Scientist: The target is the FDX-ACB domain-containing protein from Candidatus Nomurabacteria: MNSENKKFKMWSLFPFITRDVAVWVPEGVLSSEVLKIIKENAGNLVIRGPELFDEFKKDGQISYAFRLVFQSFERTLTDEEINVIMTKITNKIKDKNGWQVR

The starting nanobody, numbered sequentially along its chain, is: EVQLVESGGGLVQAGDSLRLSCTASGRTSRINIMAWFRQAPGKEREFVSVILTREGITDYADSVRGRFSISADSAKNTVYLQMNSLKPEDTAVYYCAVPDRGSSGSHEDESNYDHWGQGTQVTVSS

Predicted complex (target, then binder):
């Protein structure tokens, strides 16, 4: 029994890193289709998202924009590590006919 | 310093499989990103695959996706490239590479990697 009792214990919460991805798609493509690809490729470092935060139509196409929040409970993540994940995501998006990373 | 040694290359026939290894030694505690590149005769060195060794997150060049598989054994400081359904166009010297510092570029760009192995030759005959 500590005489100092219930002191707040600092648990290690490493910084969050936020990244956005925006995609042009043909009319008729639902945001859920884009979200599915992002979610399948984002991996276990994502603690929030992908979340749709913007949607607009221009020149016969629709733009969807998603936000992801990354964090590790064990260490500070580097930009290079997150860039591997984001490049994987954008490459999968580019594989779709008529889809284009903005 | 970090030293990288590739092994497992050889001469095989089209359709065969081959497994390459890359073992890191030296100051390895900060290494999480490990990549394979290859260089065919007369061509630029090109990206093949990458792994985040702690997370197991991987990516592949389109030309090898579905045929090659990258994995890691952190206890041995080793990554593997399992190459299945090999084709003559897979003939190349295969290199492993790690970045050293704060690059903001694509993992597919060789200029973002600071430490390279000497390479291992893979030859696929028809």
């Amino acid at each position: 029994m500590n005489s100092e009792n219930k002191k707040f214990k600092m648990w290690s919460l490493f910084p969050f890193i936020t990244r956005d991805v925006a995609v042009w798609v043909p009319e008729g493509v639902l945001s859920s289709e884009v979200l599915k690809i992002i979610k399948e490729n984002a991996g276990n470092l994502v603690i929030r998202g992908p979340e749709l935060f913007d949607e607009f139509k221009k020149d016969g196409q629709i733009s969807y924009a998603f936000r992801l929040v990354f964090q590790s409970f064990e260490r500070t993540l580097t930009d290079e590590e997150i860039n591997v994940i984001m490049t994987k995501i954008t490459n999968k998006i580019k594989d779709k006919n008529g889809w284009q990373v903005r | 310093e970090v030293q990288l040694v590739e092994s497992g290359g050889g001469l095989v026939q089209a359709g065969d499989s081959l497994r390459l290894s890359c073992t890191a030694s030296g100051r390895t505690s900060r290494i999480n990103i490990m990549a394979w590149f290859r260089q065919a005769p007369g061509k630029e060195r090109e990206f093949v695959s990458v792994i985040l060794t702690r997370e197991g997150i991987t990516d592949y060049a389109d030309s090898v996706r579905g045929r090659f598989s990258i994995s890691a054994d952190s206890a041995k400081n080793t990554v593997y490239l399992q190459m299945n359904s090999l084709k003559p166009e897979d003939t190349a010297v295969y290199y492993c590479a790690v970045p050293d510092r704060g690059s903001s570029g694509s993992h597919e760009d060789e200029s973002n990697y600071d430490h390279w192995g000497q390479g291992t030759q893979v030859t696929v005959s028809s």

All structures and outcomes here are computed predictions, with nothing measured in a lab.

What does p.Arg54Lys + p.Thr58Ile do in the nanobody's CDR2?

Colleague: The modelled interaction gets weaker. In the starting design, our baseline, Arg54 rests against the target's Arg75 despite their shared charge, and the backbone of Thr58 hydrogen-bonds to the target's Lys88. The new design has no reliable placement, and the mutations' effects can't be separated.

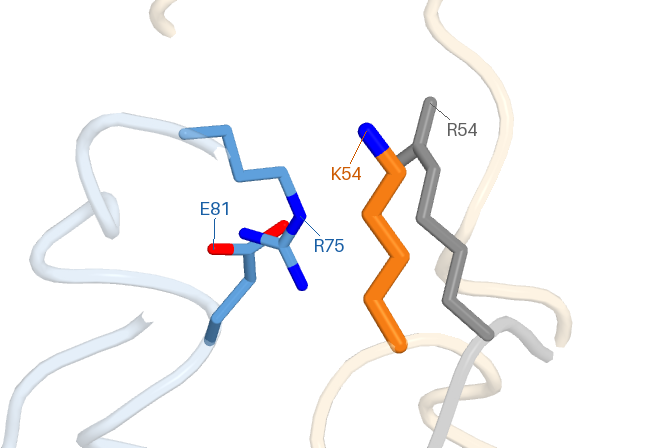
The p.Arg54Lys site, overlaid on the earlier pose near Arg75 and Glu81, with the old side chain gray, the new one orange and target residues blue. Dashes in these pictures mark polar contacts in a single prediction; only those that persist from model to model count as bonds in the text.

Scientist: What about p.Glu55Tyr in CDR2 + p.Ser103Ala in CDR3?

Colleague: The predicted strength is about the same, so the baseline stays. Glu55 lies against the target's Leu45 and forms a salt bridge with its Arg75. Tyrosine gives up that bridge but meets Leu45 and Leu77 and hydrogen-bonds to Ser72, which may compensate. Ala103 keeps the backbone bond to the target's Glu80 and adds one to Asn83.

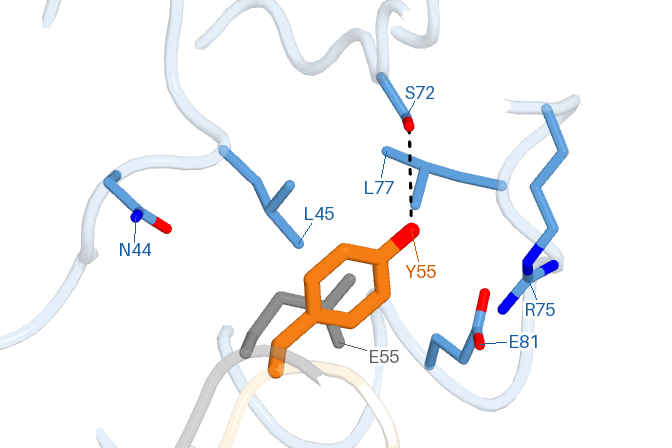
The p.Glu55Tyr site with target residues Leu45, Ser72, Arg75 and Leu77.

Scientist: And p.Glu108Ser, in CDR3?

Colleague: That weakens the modelled interaction. Glu108 hydrogen-bonds to Asn91 on a target helix, and with serine the nanobody has no dependable pose. Serine can make hydrogen bonds too, but is probably too short for this one.

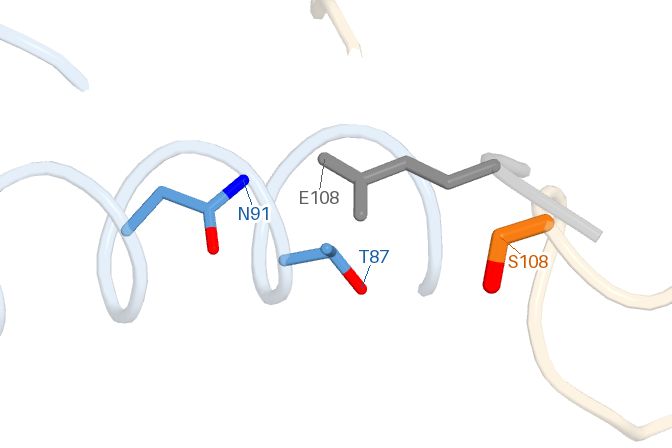
The p.Glu108Ser site beside the target's Thr87 and Asn91.

Scientist: How does p.Glu55Ile fare?

Colleague: The modelled interaction becomes much weaker, and the placement is uncertain. Isoleucine might suit the target's Leu45, but it can neither pair with Arg75 like glutamate nor hydrogen-bond like tyrosine. I infer that this position needs a polar group with some reach.

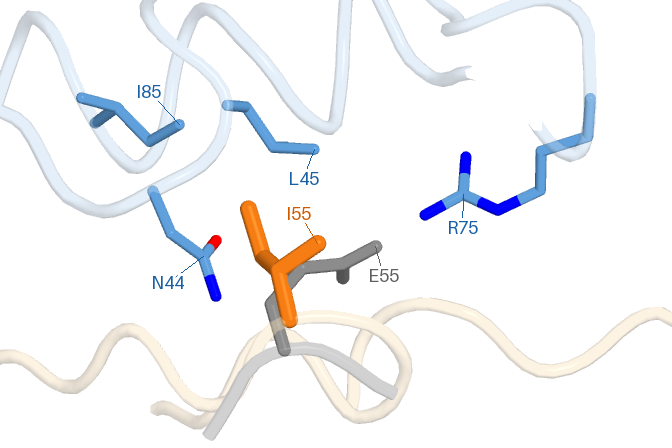
The p.Glu55Ile site, overlaid on the earlier pose near the target's Leu45 and Arg75.

Scientist: What happens with p.His107Pro in CDR3?

Colleague: The modelled interaction gets much stronger, and this becomes the baseline. Histidine lies against the target's Val84 and Thr87, while proline covers those and Asn83. Elsewhere, the nanobody's Val50 now meets Val84, its Asp59 hydrogen-bonds to Asn91, and its Gly105 backbone bonds to Asn83. Proline's compact ring restricts the backbone, so it may hold the loop in a shape that fits the helix.

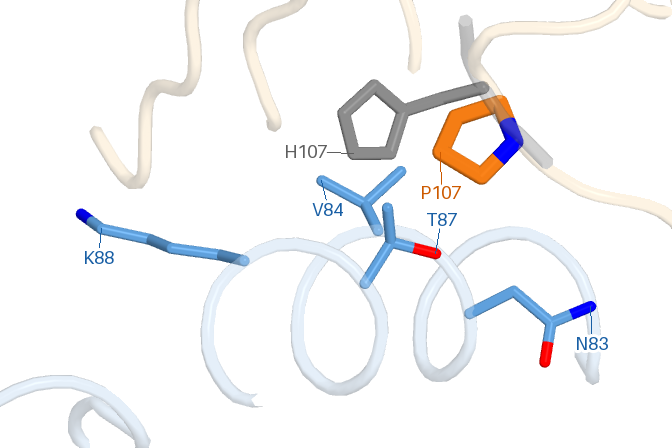
The p.His107Pro site with the target's Asn83, Val84, Thr87 and Lys88.

Scientist: What about p.Asn32Trp in CDR1?

Colleague: A far weaker interaction is predicted. Asn32 hydrogen-bonds to the target's Glu81. Tryptophan instead lies against the target's Phe16, Ile47, Arg48 and Val69, with a backbone bond to Arg48, but the nanobody is now in a different pose. The bulky ring probably doesn't fit the original site, and its new contacts don't make up for the move.

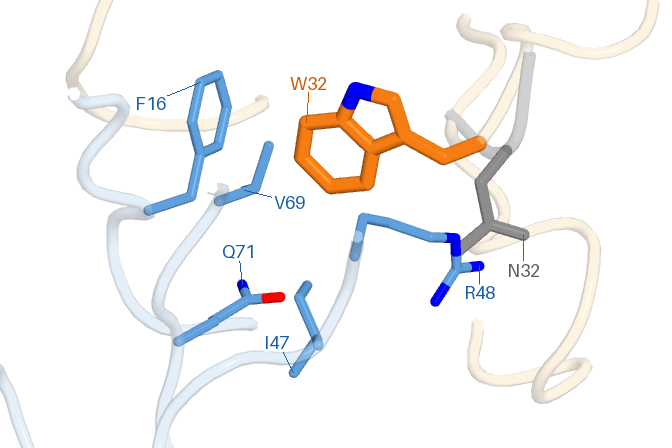
The p.Asn32Trp site, with the old binder overlaid on the new pose near the target's Phe16, Ile47, Arg48 and Val69.

Scientist: And p.Glu55Ala + p.Ser103Ala?

Colleague: The modelled interaction weakens sharply, leaving no trustworthy pose. Alanine at 55 can't form the salt bridge to the target's Arg75 and offers Leu45 little surface. Ala103 retained its backbone bond to Glu80 when paired with Tyr55, so I suspect position 55, though that comparison comes from an earlier baseline.

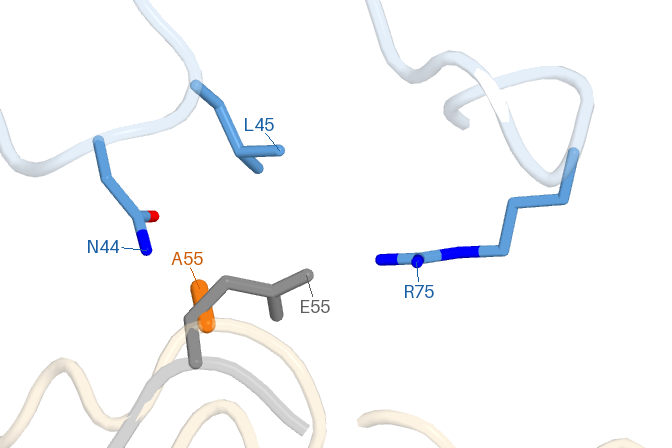
The p.Glu55Ala site, overlaid on the earlier pose near the target's Asn44, Leu45 and Arg75.

Scientist: What comes of p.Asp59Gly in CDR2 + p.Ser106Asp in CDR3?

Colleague: The interaction is much weaker in the model. Asp59 rests on the target's Lys88 and bonds to Asn91, while Ser106 grazes Thr87. Neither replacement keeps a consistent contact, and the nanobody's Gly102 loses its backbone bond to Glu80. A new salt bridge from framework Arg65 to the target's Asp95 isn't enough. Removing the side chain at 59 may be costly, but the added charge at 106 could contribute.

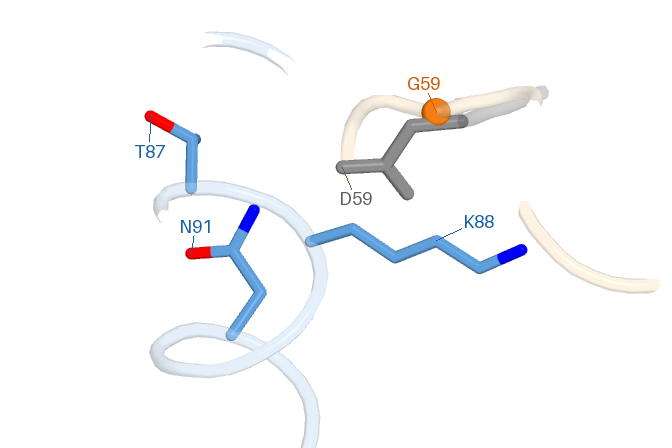
The p.Asp59Gly site with the target's Thr87, Lys88 and Asn91.

Scientist: How about p.Ser104Arg in CDR3?

Colleague: The modelled interaction is essentially unchanged, so the mutation isn't kept. Ser104 has a backbone hydrogen bond to the target's Asn83, whereas arginine only brushes Asp79 and Asn83. Its positive charge near the acidic Asp79 might offset the lost bond, though no salt bridge appears.

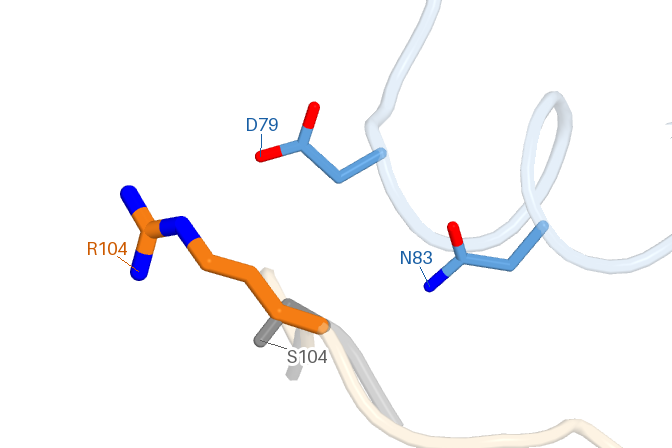
The p.Ser104Arg site beside the target's Asp79 and Asn83.

Scientist: And p.Ile33Leu in CDR1?

Colleague: Predicted binding holds about level, and we keep Ile33. Isoleucine sits against the target's Glu80, Glu81 and Val84. Leucine retains Glu80 and Val84, while the nanobody's Asp59 loses its bond to Asn91. The site seems to tolerate a differently branched aliphatic side chain.

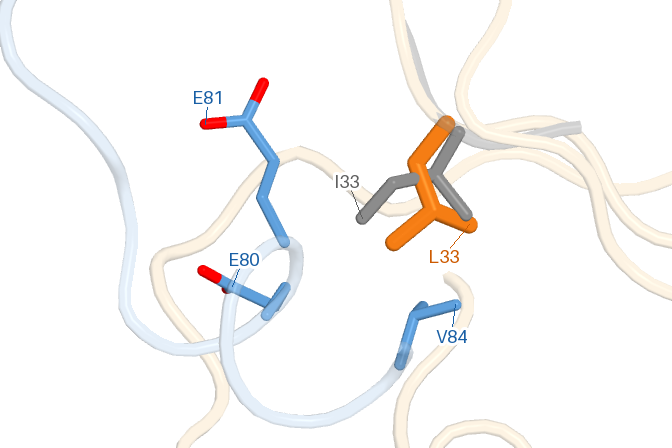
The p.Ile33Leu site with the target's Glu80, Glu81 and Val84.

Scientist: What does p.Ser104Tyr do?

Colleague: It makes the modelled interaction weaker. The backbone bond to the target's Asn83 goes, and tyrosine only skims that residue. Arginine loses the same bond without a clear cost, so size alone isn't the explanation. Perhaps the stiff, uncharged ring offers nothing in return.

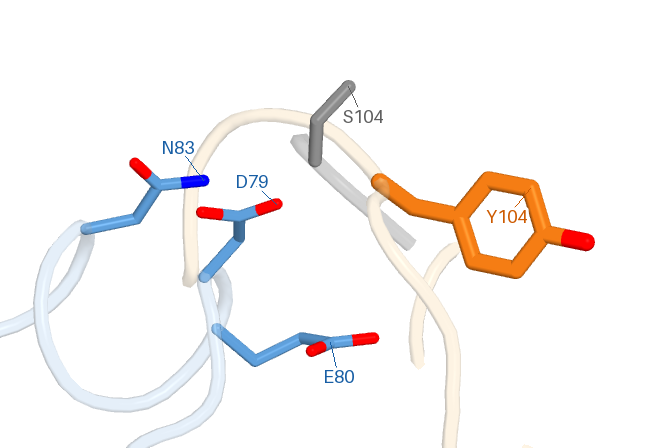
The p.Ser104Tyr site near the target's Asp79, Glu80 and Asn83.

Scientist: What about p.Arg54Phe + p.Ser106Val?

Colleague: Together they weaken the modelled interaction. Phenylalanine keeps the contact with the target's Arg75 without arginine's like charge, and Val106 lightly touches Asn83 and Thr87. The nanobody's Ser103 gains a hydrogen bond to Glu80, but Gly102 loses its own, and Glu108 comes away from Thr87. A shift in CDR3 may outweigh any relief from repulsion, though neither mutation is isolated.

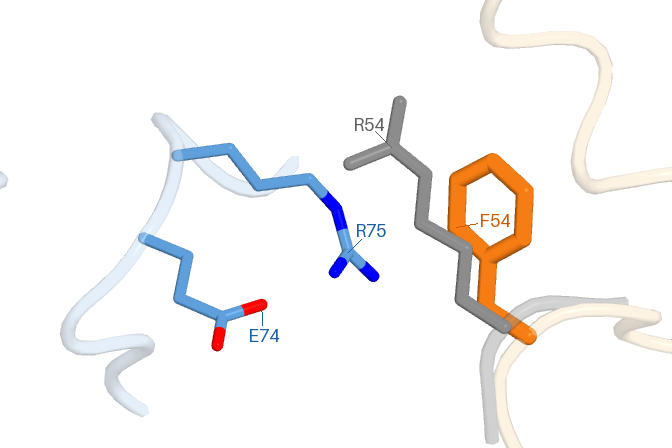
The p.Arg54Phe site with the target's Glu74 and Arg75.

Scientist: And p.Gly102Leu + p.Glu108Trp, both in CDR3?

Colleague: The modelled interaction gets far weaker, with no convincing placement. In the baseline, Gly102 bonds through its backbone to the target's Glu80, and Glu108 lies on Thr87 while bonding to Asn91. Leucine could crowd the loop, and tryptophan lacks glutamate's hydrogen-bond acceptors. Either could be responsible.

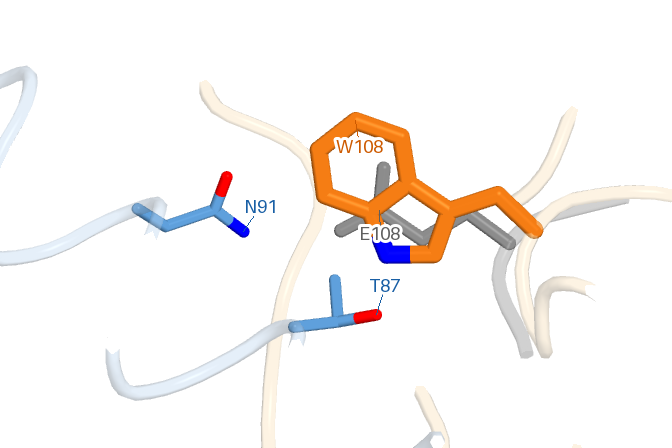
The p.Glu108Trp site beside the target's Thr87 and Asn91.

Scientist: How does p.Gly102Asn + p.Glu108Ser compare with the baseline?

Colleague: Its predicted interaction is weaker. Asn102 merely grazes the target's Asp79 and Glu80, without glycine's backbone bond. Ser108 has no lasting contact in place of those with Thr87 and Asn91, and the nanobody's Pro107 loses touch with Asn83. Serine at 108 is unfavorable by itself in the starting design, so the cost of Asn102 remains unclear.

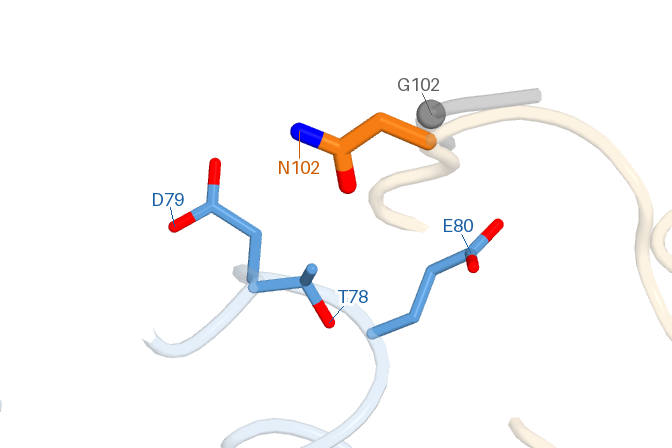
The p.Gly102Asn site with the target's Thr78, Asp79 and Glu80.

Scientist: What about p.Arg101Ile + p.Gly105Asp in the same loop?

Colleague: The modelled interaction weakens greatly, and the pose can't be trusted. Arg101 is in slight contact with the target's Glu80, and the Gly105 backbone bonds to Asn83. The pair removes a positive charge and adds a negative one near an acidic stretch of the target. That could be the cause, as could losing glycine's flexibility.

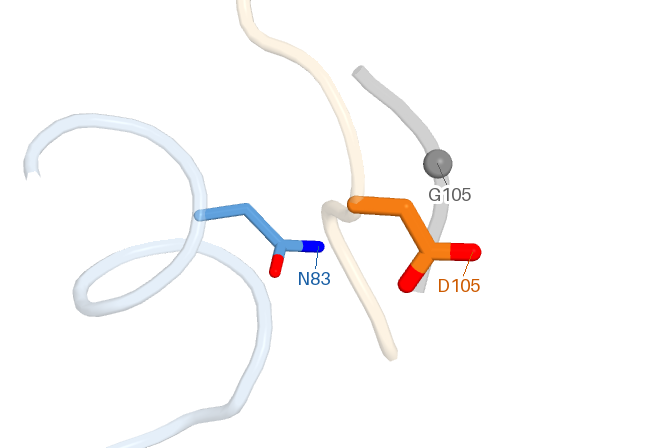
The p.Gly105Asp site, overlaid on the earlier pose beside the target's Asn83.

Scientist: And p.Ile33Val in CDR1 + p.Asn112Met in CDR3?

Colleague: The modelled interaction gets stronger, and both mutations join Pro107 in the baseline. Valine keeps isoleucine's contacts with the target's Glu80, Glu81 and Val84. Asn112 has no consistent contact, but the longer methionine reaches Glu80, plausibly lying along its nonpolar carbons. Like charges shift too: the nanobody's Asp62 is no longer close to Asp95, while its Glu55 is now near Glu81. Methionine's contact is an appealing explanation, but the credit belongs to the pair.

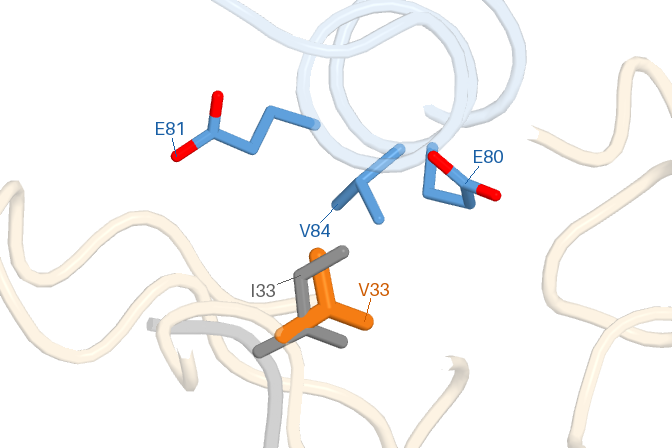
The p.Ile33Val site with the target's Glu80, Glu81 and Val84.

Scientist: What happens with p.Asp59Leu + p.Ser104Gly?

Colleague: This strengthens the modelled interaction, so both are carried into the baseline. Asp59 rests on the target's Lys88, while leucine spans Thr87 and Lys88, probably using threonine's methyl group and lysine's hydrocarbon stem. The backbone bond at 104 moves from the target's Asn83 to Glu80, perhaps helped by glycine's freedom to turn. The nanobody's Arg65 gains a salt bridge to Asp95, although Val33 loses contact with Val84. Neither mutation's share is known.

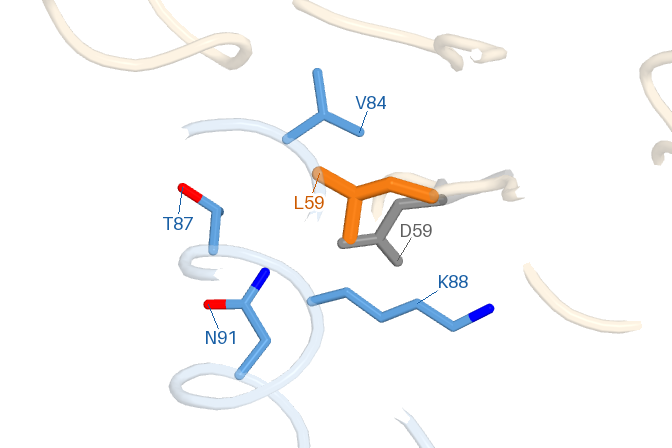
The p.Asp59Leu site with the target's Val84, Thr87, Lys88 and Asn91.

Scientist: And p.Pro107Arg?

Colleague: The modelled interaction is far weaker, and no reliable pose remains. Proline fits against the target's Asn83, Val84 and Thr87. Arginine is long, flexible and charged, so it probably gives up both that close fit and the restraint on the loop.

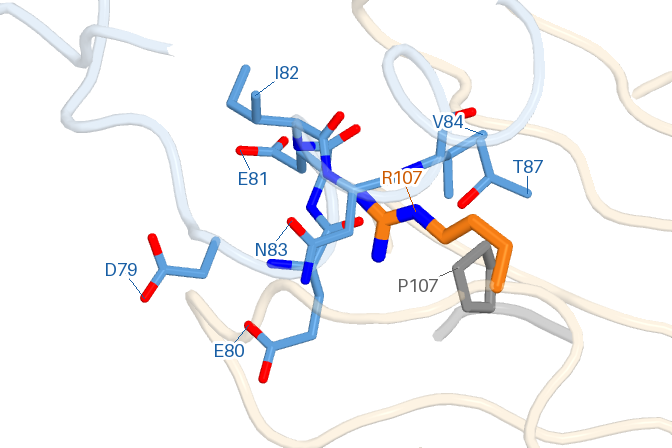
The p.Pro107Arg site, overlaid on the earlier pose along target residues Asp79 to Val84 and Thr87.

Scientist: Which design is best overall?

Colleague: The one with p.Ile33Val + p.Asp59Leu + p.Ser104Gly + p.His107Pro + p.Asn112Met. Its interface is confidently predicted, and its modelled interaction is much stronger than the starting design's.

Its sequence is: EVQLVESGGGLVQAGDSLRLSCTASGRTSRINVMAWFRQAPGKEREFVSVILTREGITLYADSVRGRFSISADSAKNTVYLQMNSLKPEDTAVYYCAVPDRGSGGSPEDESMYDHWGQGTQVTVSS

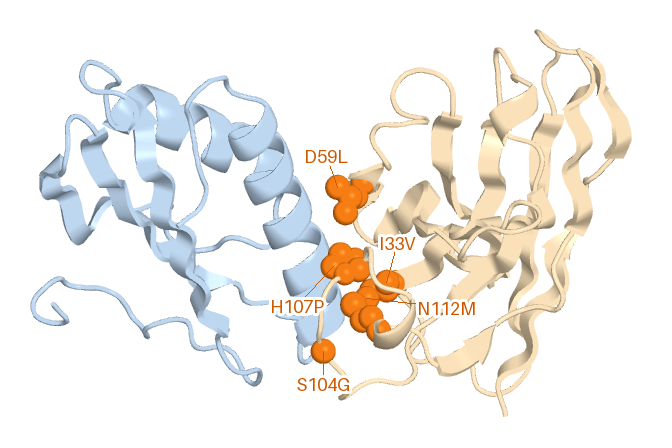
The whole final complex, with the target pale blue, the binder pale orange and side chains that differ from the start as orange spheres.

Scientist: So what does this target want from a binder?

Colleague: The predictions favor covering the target's helical face from Glu80 to Asp95 with compact nonpolar side chains. The clearest case is the nanobody's Pro107, against Asn83, Val84 and Thr87. Val50, Leu52 and Ile57 cover the patch around Val84 and Ile85, and an aliphatic residue at 33 sits by Glu80. Leu59, on Thr87 and Lys88, and Met112, on Glu80, extend that coverage, though each is favored only as part of a pair.

Around this, the models favor polar partners: the nanobody's Asn32 for Glu81, Glu108 for Asn91, and Glu55 for Arg75, where tyrosine seems tolerable. Arg65 pairs with the target's Asp95. Residues 103 to 105 bond to Glu80 and Asn83 through their backbone, and small side chains suit them, although arginine is tolerated at 104.

The predictions argue against tryptophan at 32, isoleucine at 55, tyrosine at 104, arginine at 107 and serine at 108. With less certainty, because the mutations come in pairs, they also discourage alanine at 55, glycine at 59, replacing Gly102, and adding negative charge at 105 or 106.